The target was a bacterial cupin domain.

Target sequence: MSTDEYYFKEGCFIQEWHNAPDDETVSVAHVRVEPRQTTKLHALTATTERYIMLQGRGQVTVGSKSWLVEAGDVVVIPPDQAQAIENLEDQDLVFLAVCTPRFDIENYQELQP

Starting minibinder sequence: NKEFPPLIKKVNGKLYISHVLPESDDLYVVLFIEIDKEGNIEIEKKKIPNPTIEELEKRFEEFIKRRQ

Modelled complex:
């Protein structure tokens, strides 16, 4: 498990807390979206993703719906649904991304060029 | 503020996480998270003044034990 944070193509910083081949059932990543940034629209094939909101306020899009989220909220993104999140504030938006099964880049679908 | 690494442990098919967030100079919010096999999430939140790494580890193990 890497403790180093890296920039991911959808427009956020990721630190993988738990994502290993010996546990296919779940992965957890710490995600940080810089002030006023919006992640690119994407979807995960055959993977449920949940955001556990930790800090800040954002607007999440799941499929055709959008709503406001803040620390303490949990967002459920069903498999193959379009997703994006916008940081509405001048501080970092922080959440945990929980994928079941584990996140696999081969399942990542870019929906926004 | 002092940084505390997250704690992560898998027990009986469920994933357990502790995560620590500063709230004020001496006060920290500690999240204890359980993720089951279906991905359902349960969160317990505690405010702990001046925690130590040893205290956080003990509380994390107690959380896991209570959830069995």
């Amino acid at each position: 498990m890497s403790t180093d944070e890296y920039y991911f193509k959808e427009g956020c910083f990721i630190q993988e807390w738990h994502n290993a081949p010996d546990d296919e059932t779940v992965s957890v990543a710490h995600v940080r979206v810089e002030p006023r940034q919006t992640t690119k629209l994407h979807a995960l094939t055959a993977t449920t993703e949940r955001y556990i909101m930790l800090q800040g306020r954002g607007q999440v899009t799941v499929g055709s719906k959008s709503w406001l989220v803040e620390a303490g909220d949990v967002v459920v993104i069903p498999p193959d649904q379009a997703q994006a999140i916008e940081n509405l504030e001048d501080q970092d938006l922080v959440f945990l991304a929980v994928c079941t099964p584990r996140f696999d880049i081969e399942n990542y679908q870019e929906l926004q060029p | 503020n002092k940084e505390f690494p997250p704690l992560i442990k898998k027990v009986n098919g469920k994933l357990y996480i502790s995560h620590v967030l500063p709230e004020s100079d001496d006060l920290y919010v500690v999240l204890f998270i359980e993720i089951d096999k279906e991905g359902n999430i349960e969160i317990e939140k505690k405010k702990i003044p001046n925690p130590t790494i040893e205290e956080l580890e003990k509380r994390f193990e107690e959380f896991i034990k209570r959830r069995q």

All structures described here, and all gains and losses in binding, were computed rather than measured.

The first mutant combined L to K at position 15 with G to E at position 39, and was predicted to bind far more weakly than the starting design, which remained the reference. Binder L15, on strand 2, had rested against target H18 and V26, while the backbone of binder G39, on strand 4, had hydrogen-bonded to target R50. The mutant could not be placed reliably on the target. Burying a charge in place of leucine was a plausible cause, but the substitutions were not separated.

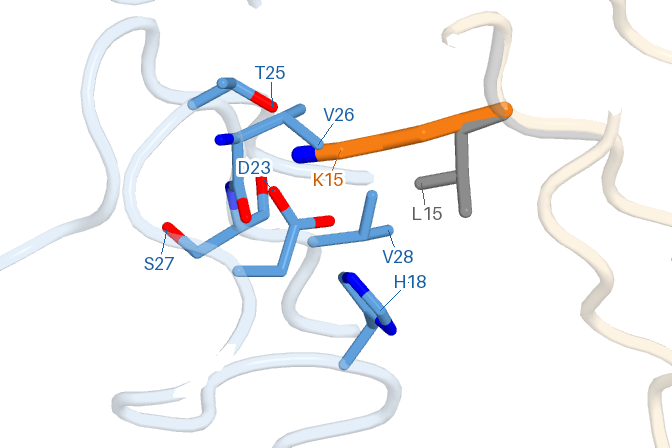
L to K at position 15, overlaid on the reference pose, with the old side chain gray, the new one orange and target residues, including H18, V26 and V28, blue. Dashes in these pictures mark polar contacts in a single prediction; the text goes by what most predictions agree on, which may be fewer bonds.

The mutant with I to Q at position 41 showed a large loss of predicted affinity. The isoleucine, on strand 4, had lain against target R50 and I52, and with glutamine no dependable binding mode emerged. A polar amide was probably a poor match for target I52 and the aliphatic stem of R50.

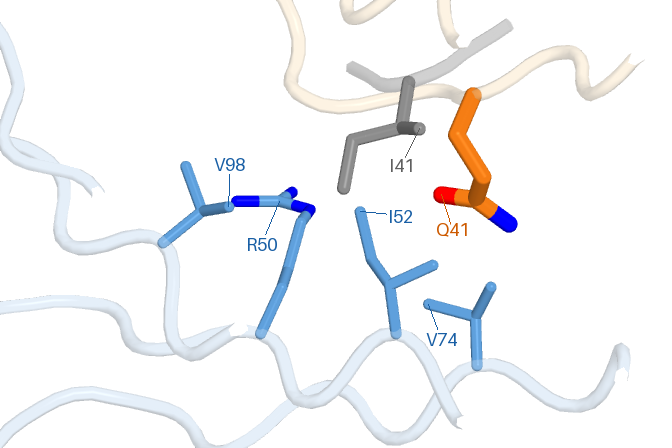
I to Q at position 41, with target R50, I52, V74 and V98.

With P to L at position 49, the binder was modelled as a far tighter partner, and this mutant became the reference. Neither residue at this strand 4 position made persistent contact with the target. Elsewhere, binder P6 gained contact with target M1 and binder H19 with target L54, while binder I8 lost contact with target H18. The benefit was presumably indirect: proline restricts the backbone and lacks an amide hydrogen, so leucine may have suited the strand better.

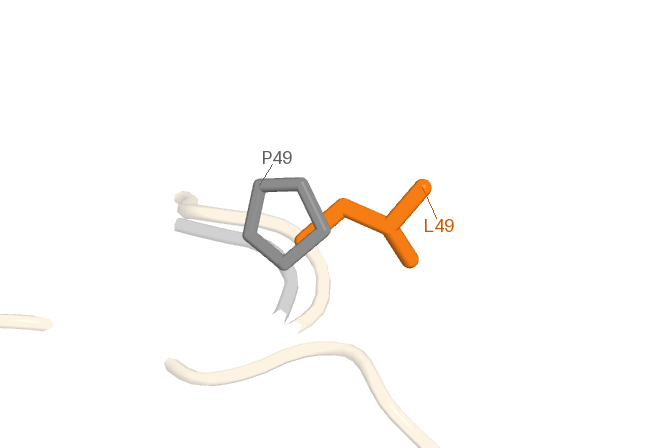
P to L at position 49, with no target residue near enough to be shown.

The computed outcome of E to R at position 38 was a large loss of binding. In both forms, this binder loop residue only grazed target R50 and T100, so direct contacts did not explain the result. Reversing a negative charge near target R50 may have turned a longer-range attraction into repulsion.

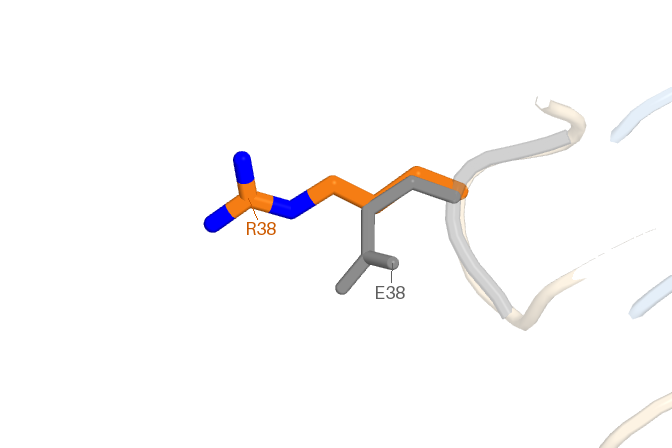
E to R at position 38, with no target residue within drawing distance.

Substitution of K to L at position 10 was expected to weaken binding greatly. The lysine, on strand 1, had lain against target D23, formed a salt bridge with it and hydrogen-bonded to target T25. Leucine only brushed D23, the binder shifted, and binder I33 parted from target I52. The lysine's polar interactions thus appeared to help hold the whole binder in position.

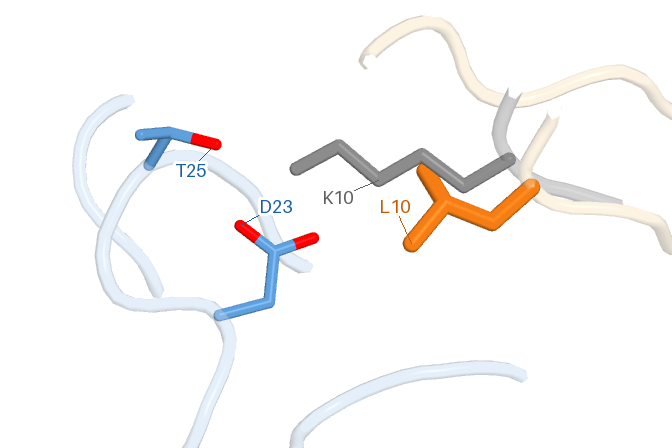
K to L at position 10, beside target D23 and T25.

The mutant carrying P to D at position 6 fell far below the reference in predicted affinity. This binder loop proline had contacted target M1 and W17, whereas aspartate kept only W17. Binder I17 gained contact with target L96, but binder H19 left target W17, and binder K10 lost its packing against target D23 and its hydrogen bond to T25. A carboxylate probably suited the nonpolar methionine and tryptophan less well than the proline ring had.

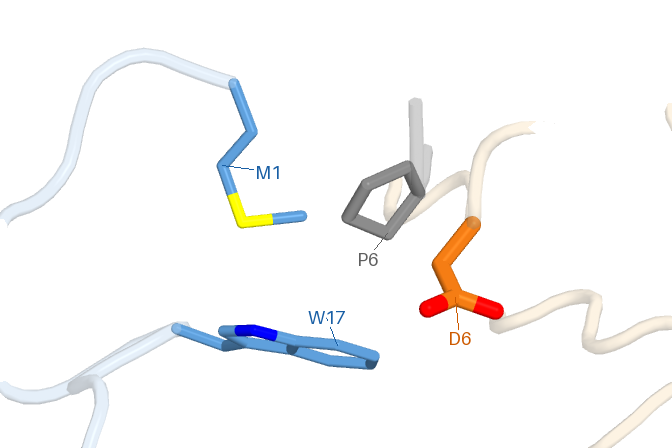
P to D at position 6, with target M1 and W17.

When L to Q at position 15 was introduced, the binder became a far looser partner in the prediction. No reliable arrangement of the complex replaced the one in which leucine met target H18 and V26. Glutamine is uncharged and of similar size, which suggested that polarity alone was enough to disrupt this site.

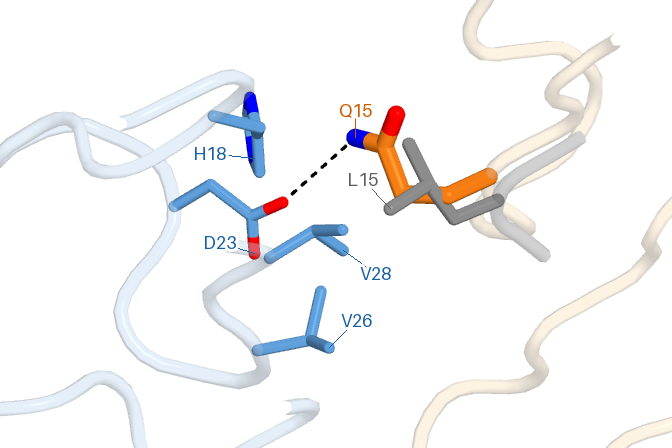
L to Q at position 15, among target H18, D23, V26 and V28.

For engagement of the target, the predicted result of P to L at position 6 was a large loss. Leucine still touched target W17 but no longer M1. Binder I41 gained contact with target V98, and binder H19 lost contact with target L54. Since a nonpolar replacement also fared poorly, the shape or backbone rigidity of proline seemed to matter beyond its hydrophobicity.

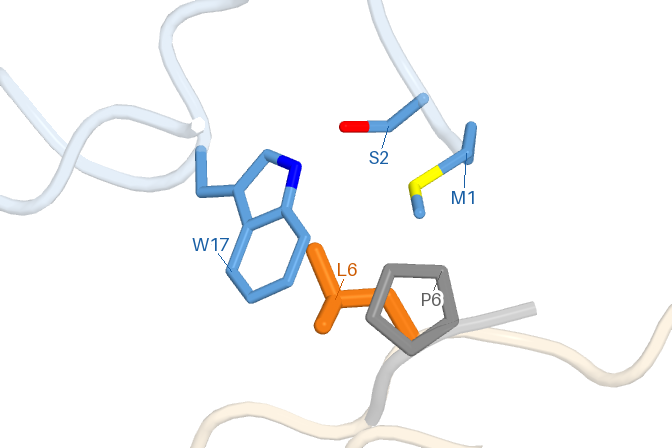
P to L at position 6, near target M1, S2 and W17.

Together, I to D at position 53 and E to K at position 57 were predicted to strengthen binding, and both joined L49 in the reference. These positions lay on the binder's helix and had no lasting contact with the target before or after, so the interface offered no explanation. Opposite charges four residues apart can pair along a helix and might have stabilized the fold, although neither substitution was tested alone.

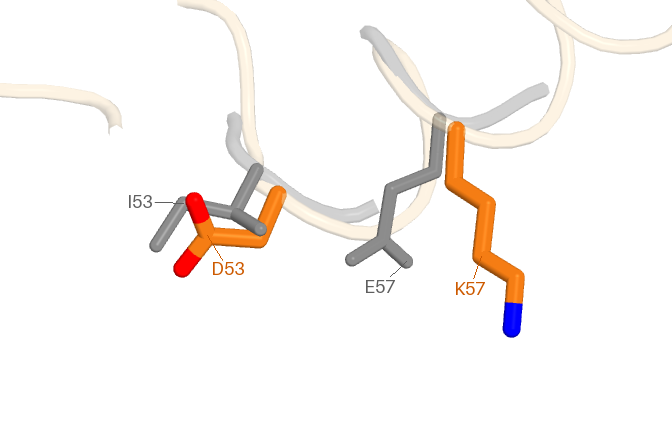
I to D at position 53 and E to K at position 57, with no target residue close enough to appear.

The mutant with I to L at position 33 and G to Y at position 39 gave a steep drop in computed affinity. On strand 3, leucine preserved the contact with target I52. Tyrosine kept the backbone hydrogen bond to target R50 and added packing against R50 and T100, and binder L31 reached target L54. However, binder K10 no longer packed against target D23, nor binder L15 against target H18. The added contacts may have come at the expense of more useful ones, though the loss could not be assigned to either substitution.

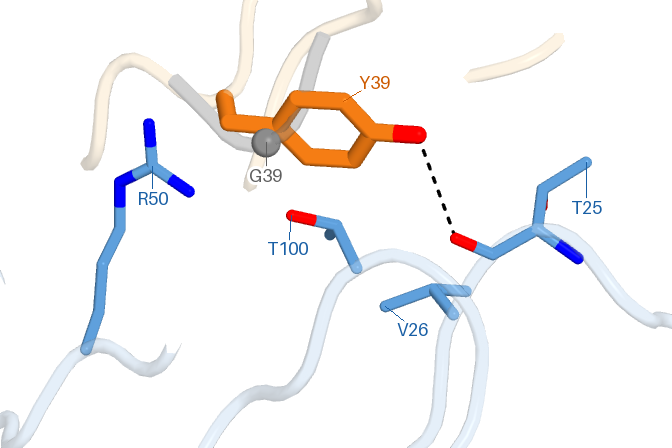
G to Y at position 39, with target T25, V26, R50 and T100.

With K to V at position 10, the target was predicted to find the binder a much looser partner. Valine only skimmed target H18 and D23, giving up the salt bridge to D23 and the hydrogen bond to T25. A new contact between binder I8 and target M1 did not compensate. As with leucine, the likely problem was the missing charged amine.

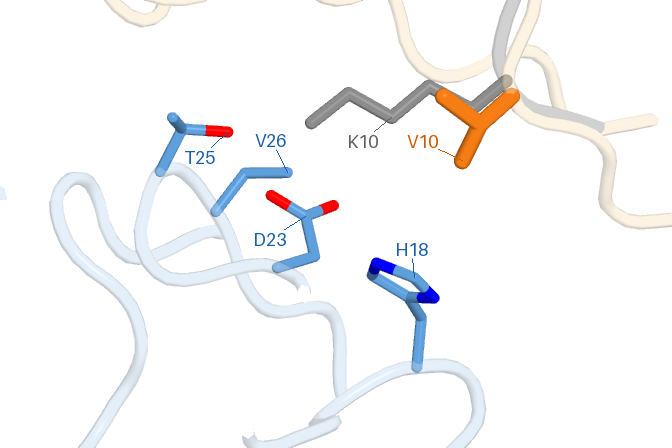
K to V at position 10, near target H18, D23, T25 and V26.

The modelled outcome of L to Q at position 15, now tried in the reference containing D53 and K57, was again a large loss of binding. Leucine had contacted target H18 and V26, whereas the mutant had no well-defined position on the target. The helix substitutions apparently did not relieve the need for a nonpolar residue here.

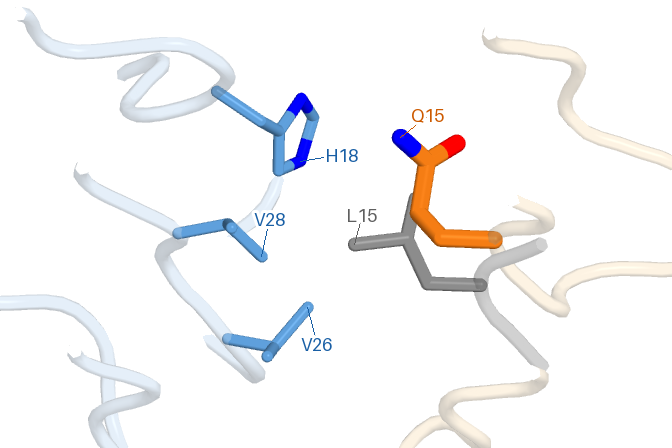
L to Q at position 15, with target H18, V26 and V28.

Substitution of V to A at position 20 was estimated to strengthen binding and was carried into the reference. Neither valine nor alanine at this strand 2 position engaged the target consistently, but the adjacent binder residue, L21, now settled against target L54. A smaller side chain may have let the strand adjust enough to bring the leucines together.

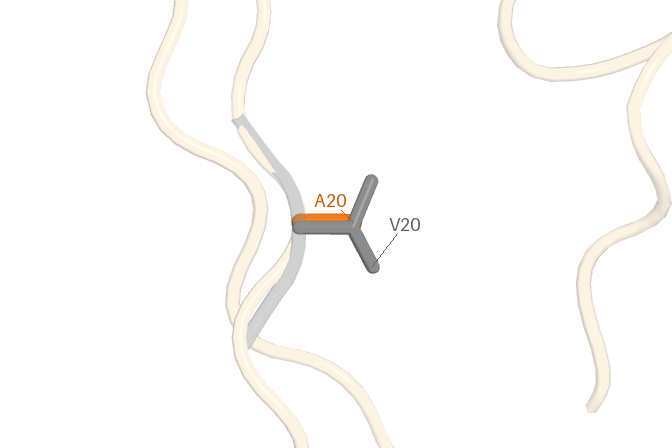
V to A at position 20, with no target residue near enough to be drawn.

The mutant combining K to H at position 10 and G to Q at position 39 had much lower predicted affinity. The reference had linked binder K10 to target D23 and T25, and the backbone of binder G39 to target R50; the mutant yielded no trustworthy complex. Histidine is shorter than lysine and mostly neutral, so a lost salt bridge would fit the earlier results at position 10, but replacing the glycine may also have contributed.

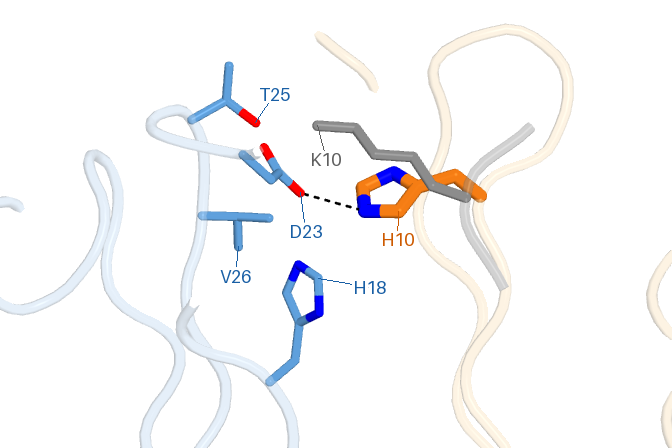
K to H at position 10, beside target H18, D23, T25 and V26.

Once I to F at position 17 was built in, the binder was computed to be a far weaker partner. Like isoleucine, phenylalanine reached from strand 2 to target W17 and V28. However, binder I8 lost its contact with target H18, which had reappeared in the reference, and binder K10 lost its hydrogen bond to target T25. The larger ring may have kept the neighbouring strand from seating closely.

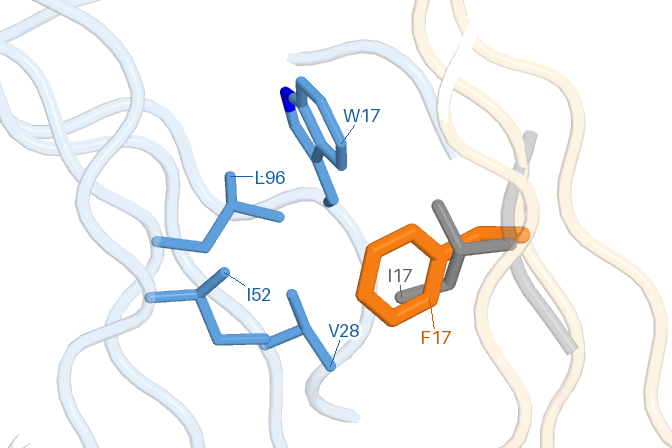
I to F at position 17, among target W17, V28, I52 and L96.

The predicted effect of G to R at position 39 with N to Q at position 40 was a large loss of engagement. The backbone hydrogen bond to target R50 disappeared, leaving the new arginine in only marginal contact with it. Binder N40 had lightly touched the same target residue, whereas glutamine made no stable contact, and binder K37 came to rest on target T25. Repulsion between the arginines or loss of glycine's flexibility could have been responsible, but neither substitution was isolated.

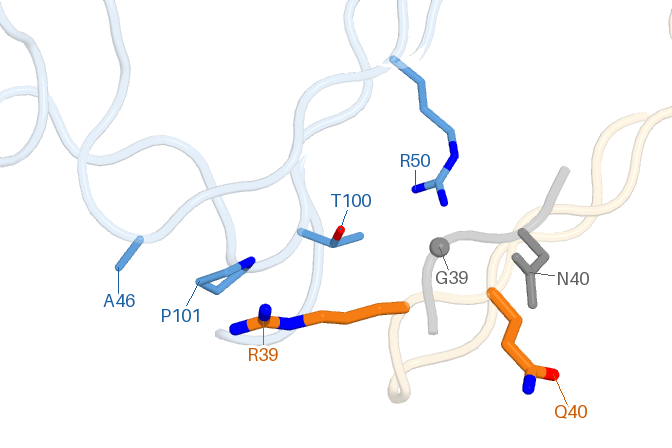
G to R at position 39 and N to Q at position 40, with target A46, R50, T100 and P101.

Substitution of H to E at position 19 was predicted to weaken binding sharply. Both residues at this strand 2 position contacted target W17, but in the mutant binder I8 lost contact with target H18. A carboxylate, which is costly to shield from water, was probably a poorer neighbour for tryptophan than the histidine ring.

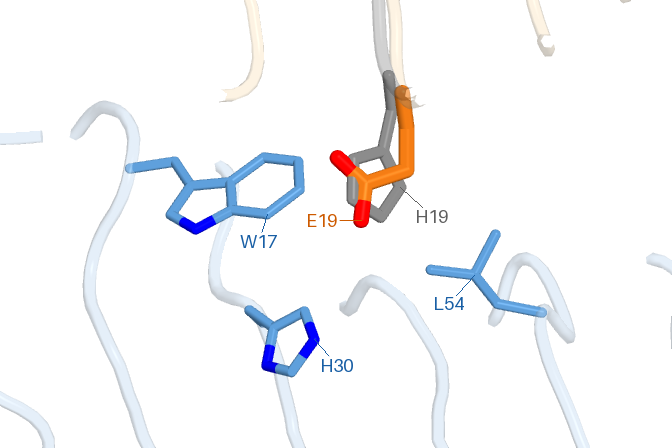
H to E at position 19, near target W17, H30 and L54.

The mutant with P to V at position 6 showed a large decline in modelled affinity. Valine retained contact with target W17 and lost it with M1, just as aspartate and leucine had. No other contact changed, which strengthened the inference that proline shaped this binder loop to meet both target residues.

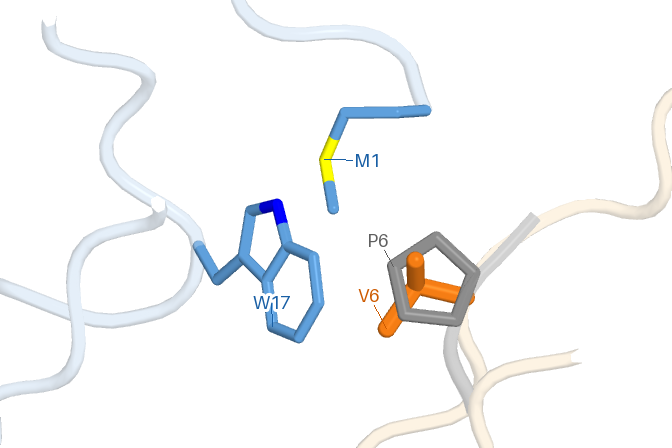
P to V at position 6, beside target M1 and W17.

With L to V at position 15 and I to S at position 41, the binder was expected to be a far looser partner. Leucine had covered target H18 and V26, and isoleucine target R50 and I52, but the mutant could not be positioned with any certainty. Both substitutions removed nonpolar bulk from the interface, the probable cause, although whether valine alone would be tolerated remained unknown.

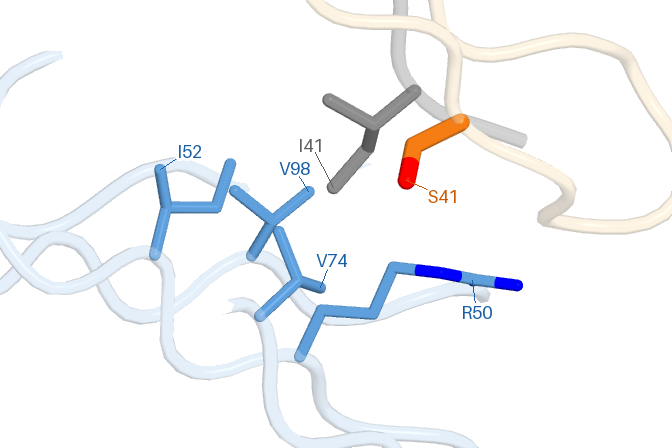
I to S at position 41, with target R50, I52, V74 and V98.

The best design overall carried P to L at position 49, I to D at position 53, E to K at position 57 and V to A at position 20. It was predicted to bind far better than the starting design, and its interface was modelled with confidence.

Final minibinder sequence: NKEFPPLIKKVNGKLYISHALPESDDLYVVLFIEIDKEGNIEIEKKKILNPTDEELKKRFEEFIKRRQ

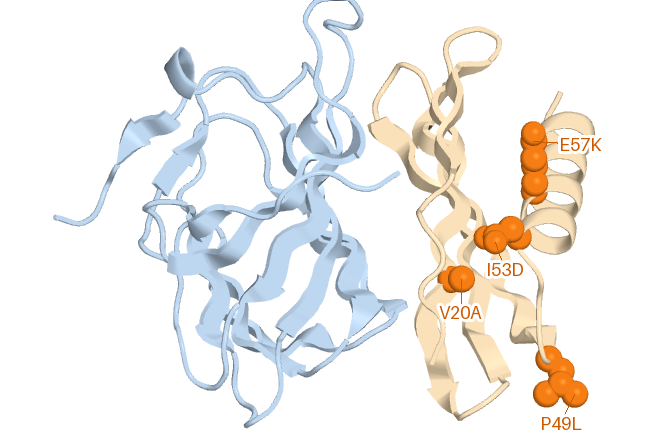
The whole final complex, with the target pale blue, the binder pale orange and side chains that differ from the start shown as orange spheres.

For this target, the predictions favored a binder sheet that laid medium-sized aliphatic side chains across the cupin's strands and adjoining loop. Binder I8 met target W17 and H18, binder L15 met target H18 and V26, and binder I17 met target W17 and V28. Binder L21, I33 and I35 covered target L54, I52 and V98, respectively, and binder I41 lay against target R50 and I52. Around this core, the preferred binder residues were proline at position 6 against target M1 and W17, histidine at position 19 against target W17, and lysine at position 10 for the salt bridge to target D23 and the hydrogen bond to T25. Near target R50, glutamate was favored over arginine at binder position 38, and glycine supplied a backbone hydrogen bond at position 39, although it was only ever replaced alongside another substitution.

The predictions argued against polar residues at binder positions 15 and 41, a bulky ring at 17, negative charge at 19, positive charge near target R50, and replacement of binder P6 or K10. Every retained substitution lay at a position without steady target contact, so the favored approach was to preserve the contacting side chains and adjust the scaffold that presented them.